Scientist: The target is a DUF2147 domain-containing protein from a Rhodobiaceae bacterium, possibly just one domain of it. The binder is a 92-residue minibinder.

Target sequence: MKTFVVTAIATASMALPALAGPYDGMWLRPSTGAHIQAFDCGGGLGLKVVKSDNAATIGKSIICGAKSSGDNQWSGIGVKVDDGSEFKGTWTLSGDTLKLRGCLKIGFPCQSENWKRIK

Starting binder: SKKERRRRAFNRLVALLIEVRDKLAAGTATDADIDRLVDAIVNFLKNNDADLYRRQLRRIKTAEALEDWTEKLFNENPTHDFPGGGDGPPDN

Folding the sequences together gives this model.
């Protein structure tokens, strides 16, 4: 008698919904009109284009797992979704504003823009 | 195309910004370096503010001051060419 012992190591990755970040939701980029979904991705800030006049960018990820870098602030290497180039990004949450400070990967020059919560 | 010319103007501006920042950090920036940077700025922004930028930039003594000045410039003249998520119009 062959006994198949399948030890299903159920990973106890019980994702509790109470860990939804304060950034969760939908954000408008006023400069382009694009809608960006913010969510928890890999234990940090995730950002994905969900609506855009540039259809080729829809569904693409700007960043996954941007780490906390201060109070209401997350940082990491993002992707410019229209050409695949990388940038240094810092996102700062203040009320219904998510401010992006984007720099070239070498850290200069930089530009900031304010994203507005849509909800 | 118009979009290609704009991209080239942006890349030139960025290259000069980096060069001048590095020269400021090394103490070797010259008025000629500032003049080339001013020309790249007005060529990209398509404005008539060359004399203003020249006066402002000639007062800048450090790499950090150029970085701050540059961030203010781009915040006041925002562009989709700048890295920041990149969902601008498609190229033709």

What is the site like?

Colleague: It is mostly strands and loops, with a hydrophobic stretch from the target's Leu104 to Pro109 and charged residues including Arg29 and Arg101. The binder meets it with helices 1 and 4 and a long tail. Every structure and outcome here is computed, and none is measured.

Scientist: In the first round, what is the expected effect of E67I+E71P+N77F+D87N?

Colleague: It is expected to diminish binding greatly, and no reliable pose emerges. The binder gives up two salt-bridging acids, Glu71 to target Arg101 and Asp87 to target Arg29, and proline may disrupt helix 4. No single change can be blamed.

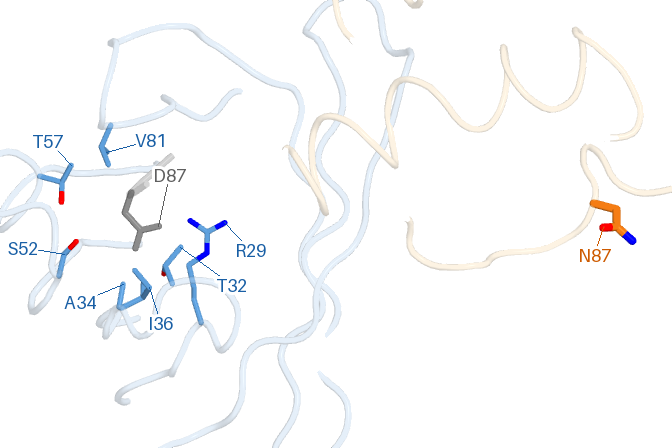
D87N overlaid on the earlier pose near target Arg29 and Thr32, with the old side chain gray, the new one orange and target residues blue. Throughout, dashed lines are the polar contacts of just the one model drawn; only those that persist from model to model count as bonds in the text.

Scientist: What verdict would you give L66F?

Colleague: Favourable; predicted binding goes up, making this the running best. Both side chains lie against target Phe108 from helix 4, and an aromatic ring probably suits that partner better.

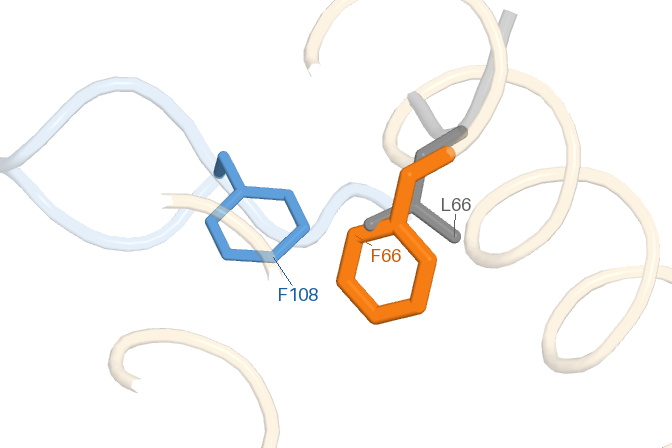
L66F beside target Phe108.

Scientist: What's the likely effect of N75G?

Colleague: Likely a large loss, with no dependable pose. The binder's Asn75 hydrogen-bonds to the backbone of target Ser112. Glycine has no side chain to do that and may also loosen helix 4.

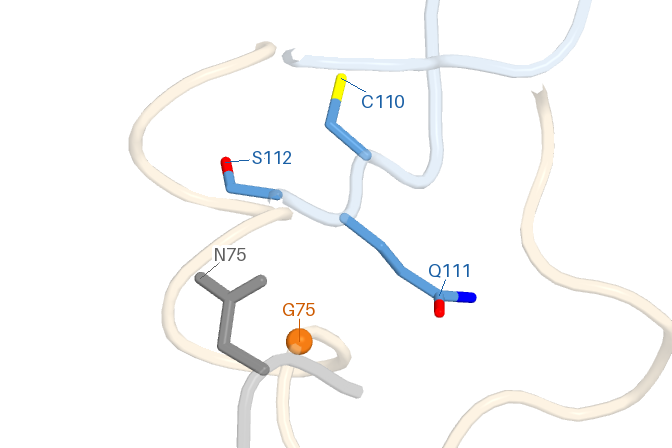
N75G near target Cys110, Gln111 and Ser112.

Scientist: Is R21K+E71W+F82P+G85H a weaker or stronger partner?

Colleague: Much weaker, the prediction suggests, and its placement is uncertain. It removes the acid facing target Arg101 and the tail's ring against target Pro109, Cys110 and Gln111. Either could matter, as could the other changes.

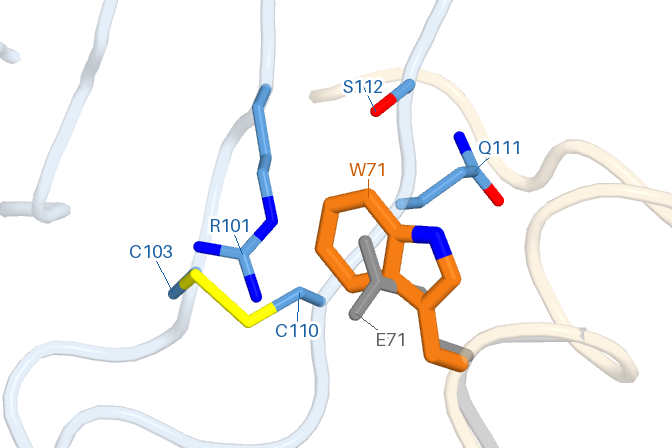
E71W overlaid on the earlier pose near target Arg101 and Cys110.

Scientist: What do you expect from L17F+R21H+E71F+P89L?

Colleague: Sharply diminished binding is expected, in a shifted pose. The binder's Phe17 and His21 still touch target Phe108, but Phe71 rests against target Arg101 without a salt bridge, and position 89 loses its backbone hydrogen bond to target Asn54. Their effects can't be separated.

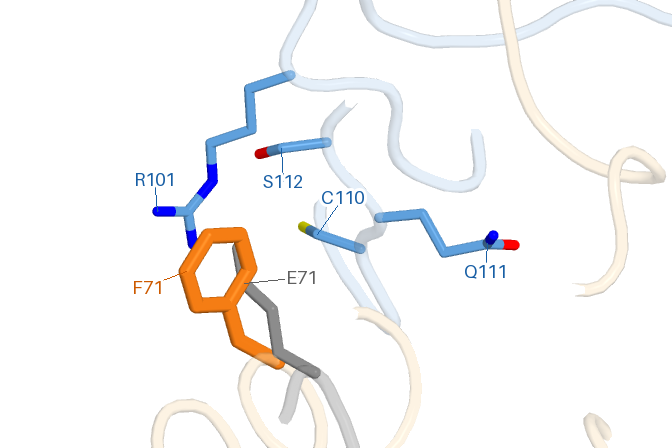
E71F near target Arg101, Cys110 and Ser112.

Scientist: Your verdict on D91Q?

Colleague: Neutral; predicted binding is flat. Near the tail's tip, aspartate has no lasting contact and glutamine only grazes target Asn54.

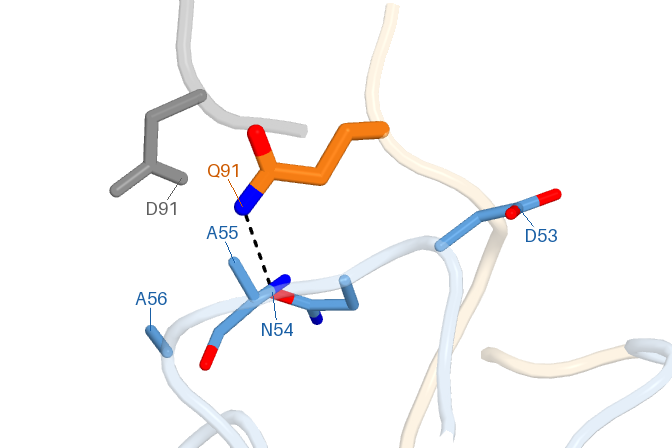
D91Q near target Asp53 and Asn54, with the old binder overlaid on the new pose.

Scientist: What is E71R likely to do?

Colleague: Likely a large loss in binding. The salt bridge to target Arg101 gives way to two positive charges close together. As a lone change, this suggests that charge matters at binder position 71.

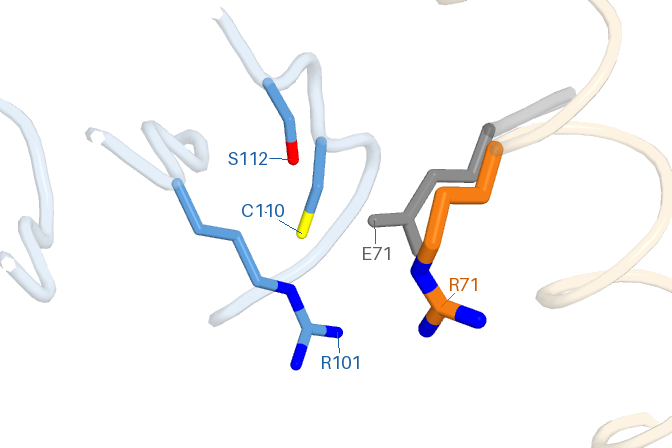
E71R near target Arg101, Cys110 and Ser112.

Scientist: Is G88L weaker or stronger?

Colleague: Apparently neither, as modelled. Leucine settles against target Thr32 and Asp53, where glycine only skims the surface. Those polar neighbours may offer a hydrophobic side chain little reward, and the change is not kept.

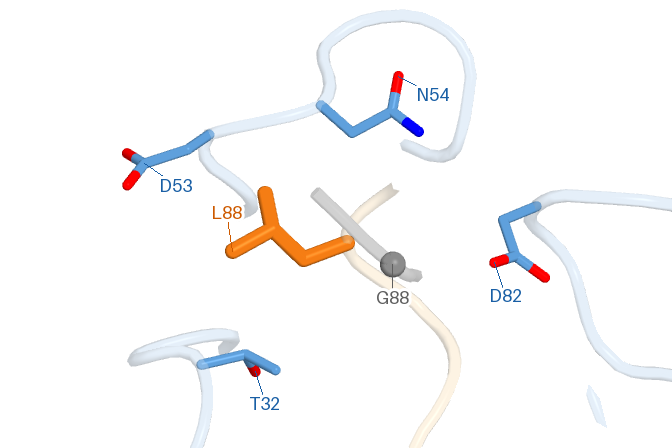
G88L near target Thr32, Asp53 and Asn54.

Scientist: What is the expected effect of T79I+H80F+D91Q+N92R?

Colleague: It is expected to enhance binding, and all four changes join the running best. In the binder, Ile79 keeps the backbone hydrogen bond to target Gln111, while Phe80 trades one to target Lys80 for packing on target Thr32. The binder's Asp81 gains a salt bridge to target Arg29, though the last two residues make no stable contact. The tail may sit better, but no one change earns the credit.

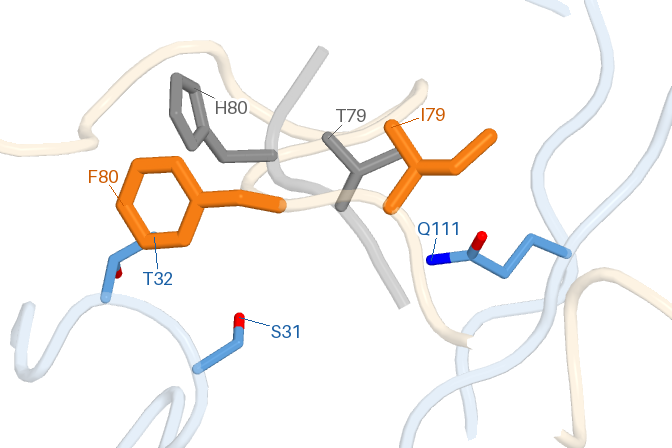
H80F and T79I near target Ser31, Thr32 and Gln111.

Scientist: How would you judge E64K?

Colleague: Neutral; computed binding holds level. This helix 4 position has no persistent target contact with either charge, and the change is left behind.

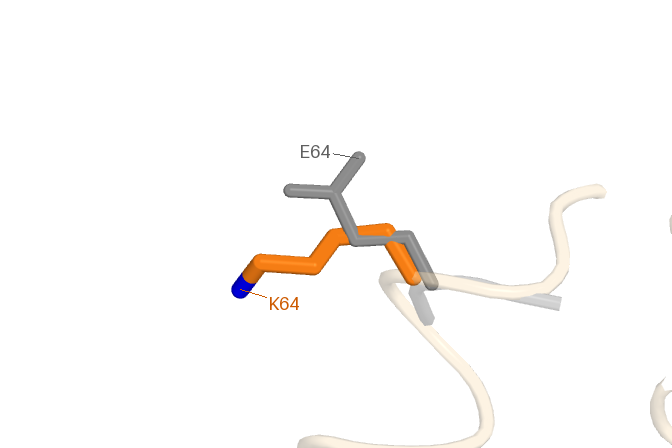
E64K, with no target residue close enough to draw.

Scientist: What's the likely effect of D81N?

Colleague: Likely a loss in binding. The salt bridge to target Arg29 becomes a hydrogen bond, and nearby tail contacts rearrange. Asparagine is nearly the same shape, so the missing charge is the probable cause.

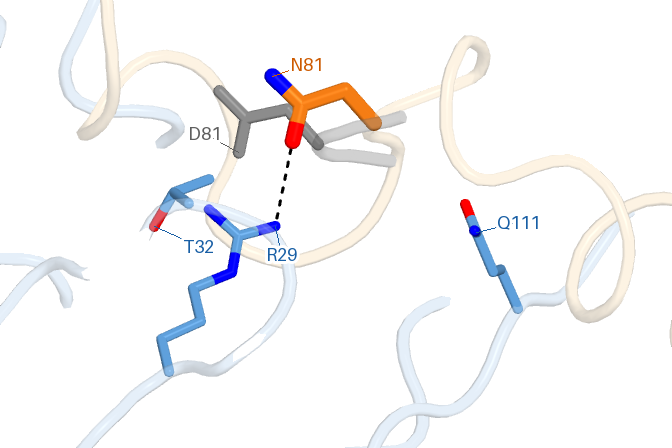
D81N near target Arg29, Thr32 and Gln111.

Scientist: Does K3N+I18V+R21Q+D81S make a weaker or stronger partner?

Colleague: Weaker, it appears from the prediction, and the pose moves. The binder's Ser81 likewise offers target Arg29 only a hydrogen bond, and its shorter Val18 scarcely reaches target Ile106 and Phe108. Both could contribute, but neither is isolated here.

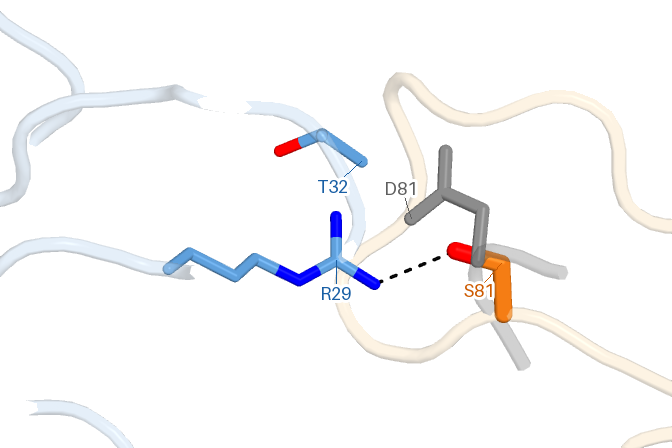
D81S near target Arg29 and Thr32.

Scientist: What should we expect of D81F?

Colleague: Binding is expected to fall steeply. The ring lies against target Gln111, and the salt bridge to target Arg29 is gone. Unlike asparagine or serine, this side chain can't even hydrogen-bond to the arginine, which may explain the larger drop.

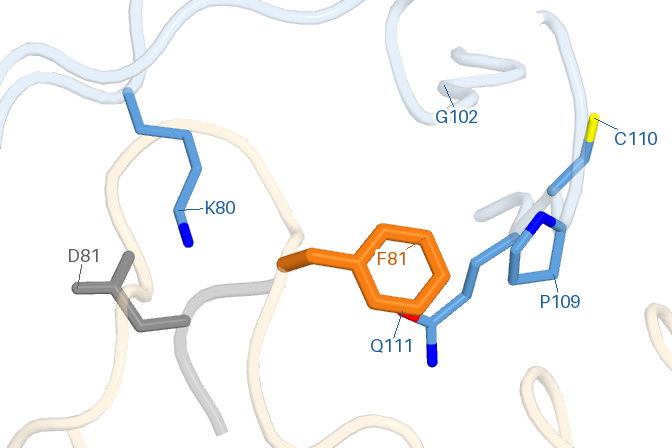
D81F near target Pro109 and Gln111, with the old binder overlaid on the new pose.

Scientist: What is the verdict on P83L?

Colleague: Very unfavourable; predicted binding goes down. The tail's proline nestles against target Phe87, Gly102 and Cys103, whereas leucine meets target Leu100 and Glu113. Neighbouring binder residues lose contacts too, so proline's rigidity may help shape the tail.

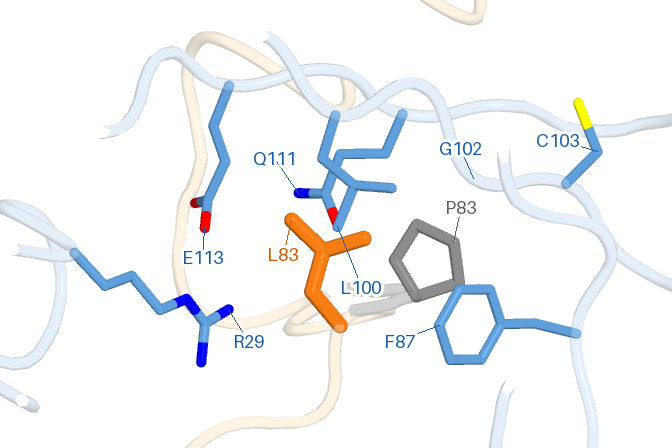
P83L near target Phe87, Leu100, Cys103 and Glu113.

Scientist: And the likely effect of F74Y?

Colleague: Likely a large loss. The helix 4 ring still lies on target Pro109 and Gln111, and a backbone hydrogen bond to the latter appears, while binder residues 80 to 82 lose some packing. The added hydroxyl may disturb the tail, but the contacts don't explain so big a drop.

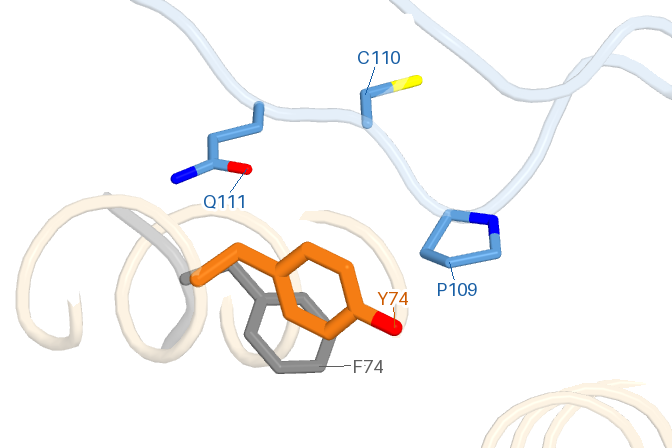
F74Y near target Pro109, Cys110 and Gln111.

Scientist: Is E71D a weaker or stronger partner?

Colleague: Apparently neither, by prediction. The pose shifts and packing on target Cys110 is lost, but the shorter acid still pairs with target Arg101. Charge seems to count for more than length, and the running best keeps glutamate.

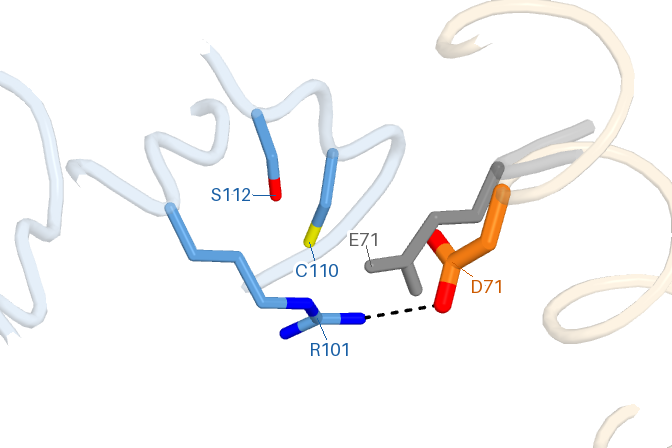
E71D near target Arg101, Cys110 and Ser112.

Scientist: What effect is expected from I79N?

Colleague: It is expected to diminish binding markedly. This tail position loses its backbone hydrogen bond to target Gln111. Threonine and isoleucine both support that bond and both branch at the beta carbon, so they may hold the backbone in a way asparagine doesn't.

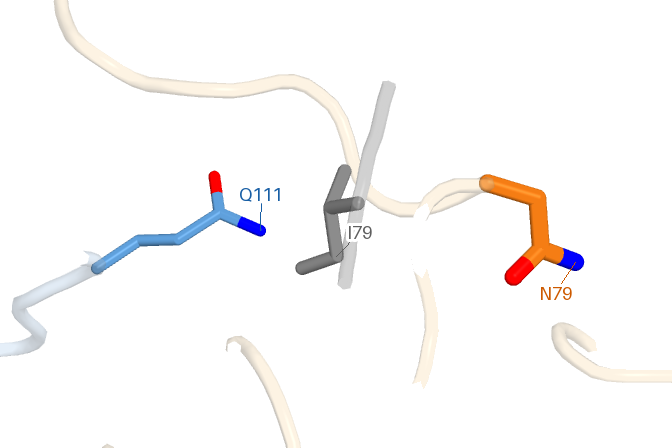
I79N near target Gln111.

Scientist: What verdict would you give N48D?

Colleague: Favourable; predicted binding rises, and it becomes the running best. Neither side chain at this binder loop position has a stable target contact. The pose shifts, moving the binder's Phe80 from target Thr32 onto Leu104 and Pro109, but the contacts don't show how the change brings that about.

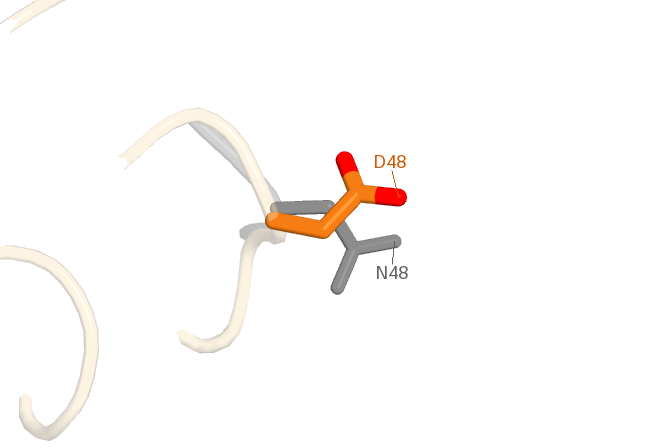
N48D, with no target residue close enough to draw.

Scientist: Which design is best overall?

Colleague: That one, carrying N48D+L66F+T79I+H80F+D91Q+N92R. It is predicted to bind far better than the start, with a confidently modelled interface.

Final binder: SKKERRRRAFNRLVALLIEVRDKLAAGTATDADIDRLVDAIVNFLKNDDADLYRRQLRRIKTAEAFEDWTEKLFNENPIFDFPGGGDGPPQR

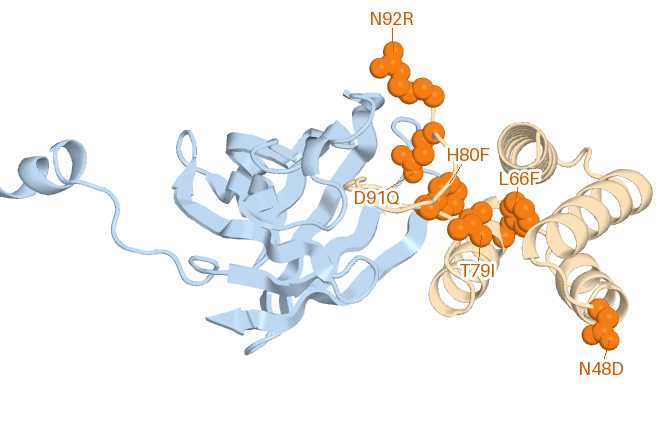
The final complex, with the target pale blue, the binder pale orange and side chains that differ from the start as orange spheres.

Scientist: So what does this target want from a binder?

Colleague: The predictions favor enclosing target Phe108 with binder Leu17, Arg21, Glu67, Thr70 and an aromatic ring at 66. They favor acids at binder 71 and 81, facing target Arg101 and Arg29. Along the target's Gln111 and Ser112, they favor the binder's Phe74, Asn75 and a beta-branched residue at 79. In the best design's tail, Phe80 and Phe82 cover target Leu104 and its neighbours, followed by a rigid Pro83.

They disfavor removing either acid's charge, and placing tyrosine at binder 74, glycine at 75, asparagine at 79 or leucine at 83. Binder positions 64, 88 and 91 tolerate the changes tried, while the predicted gain from Asp48 shows that a residue outside the interface can still matter.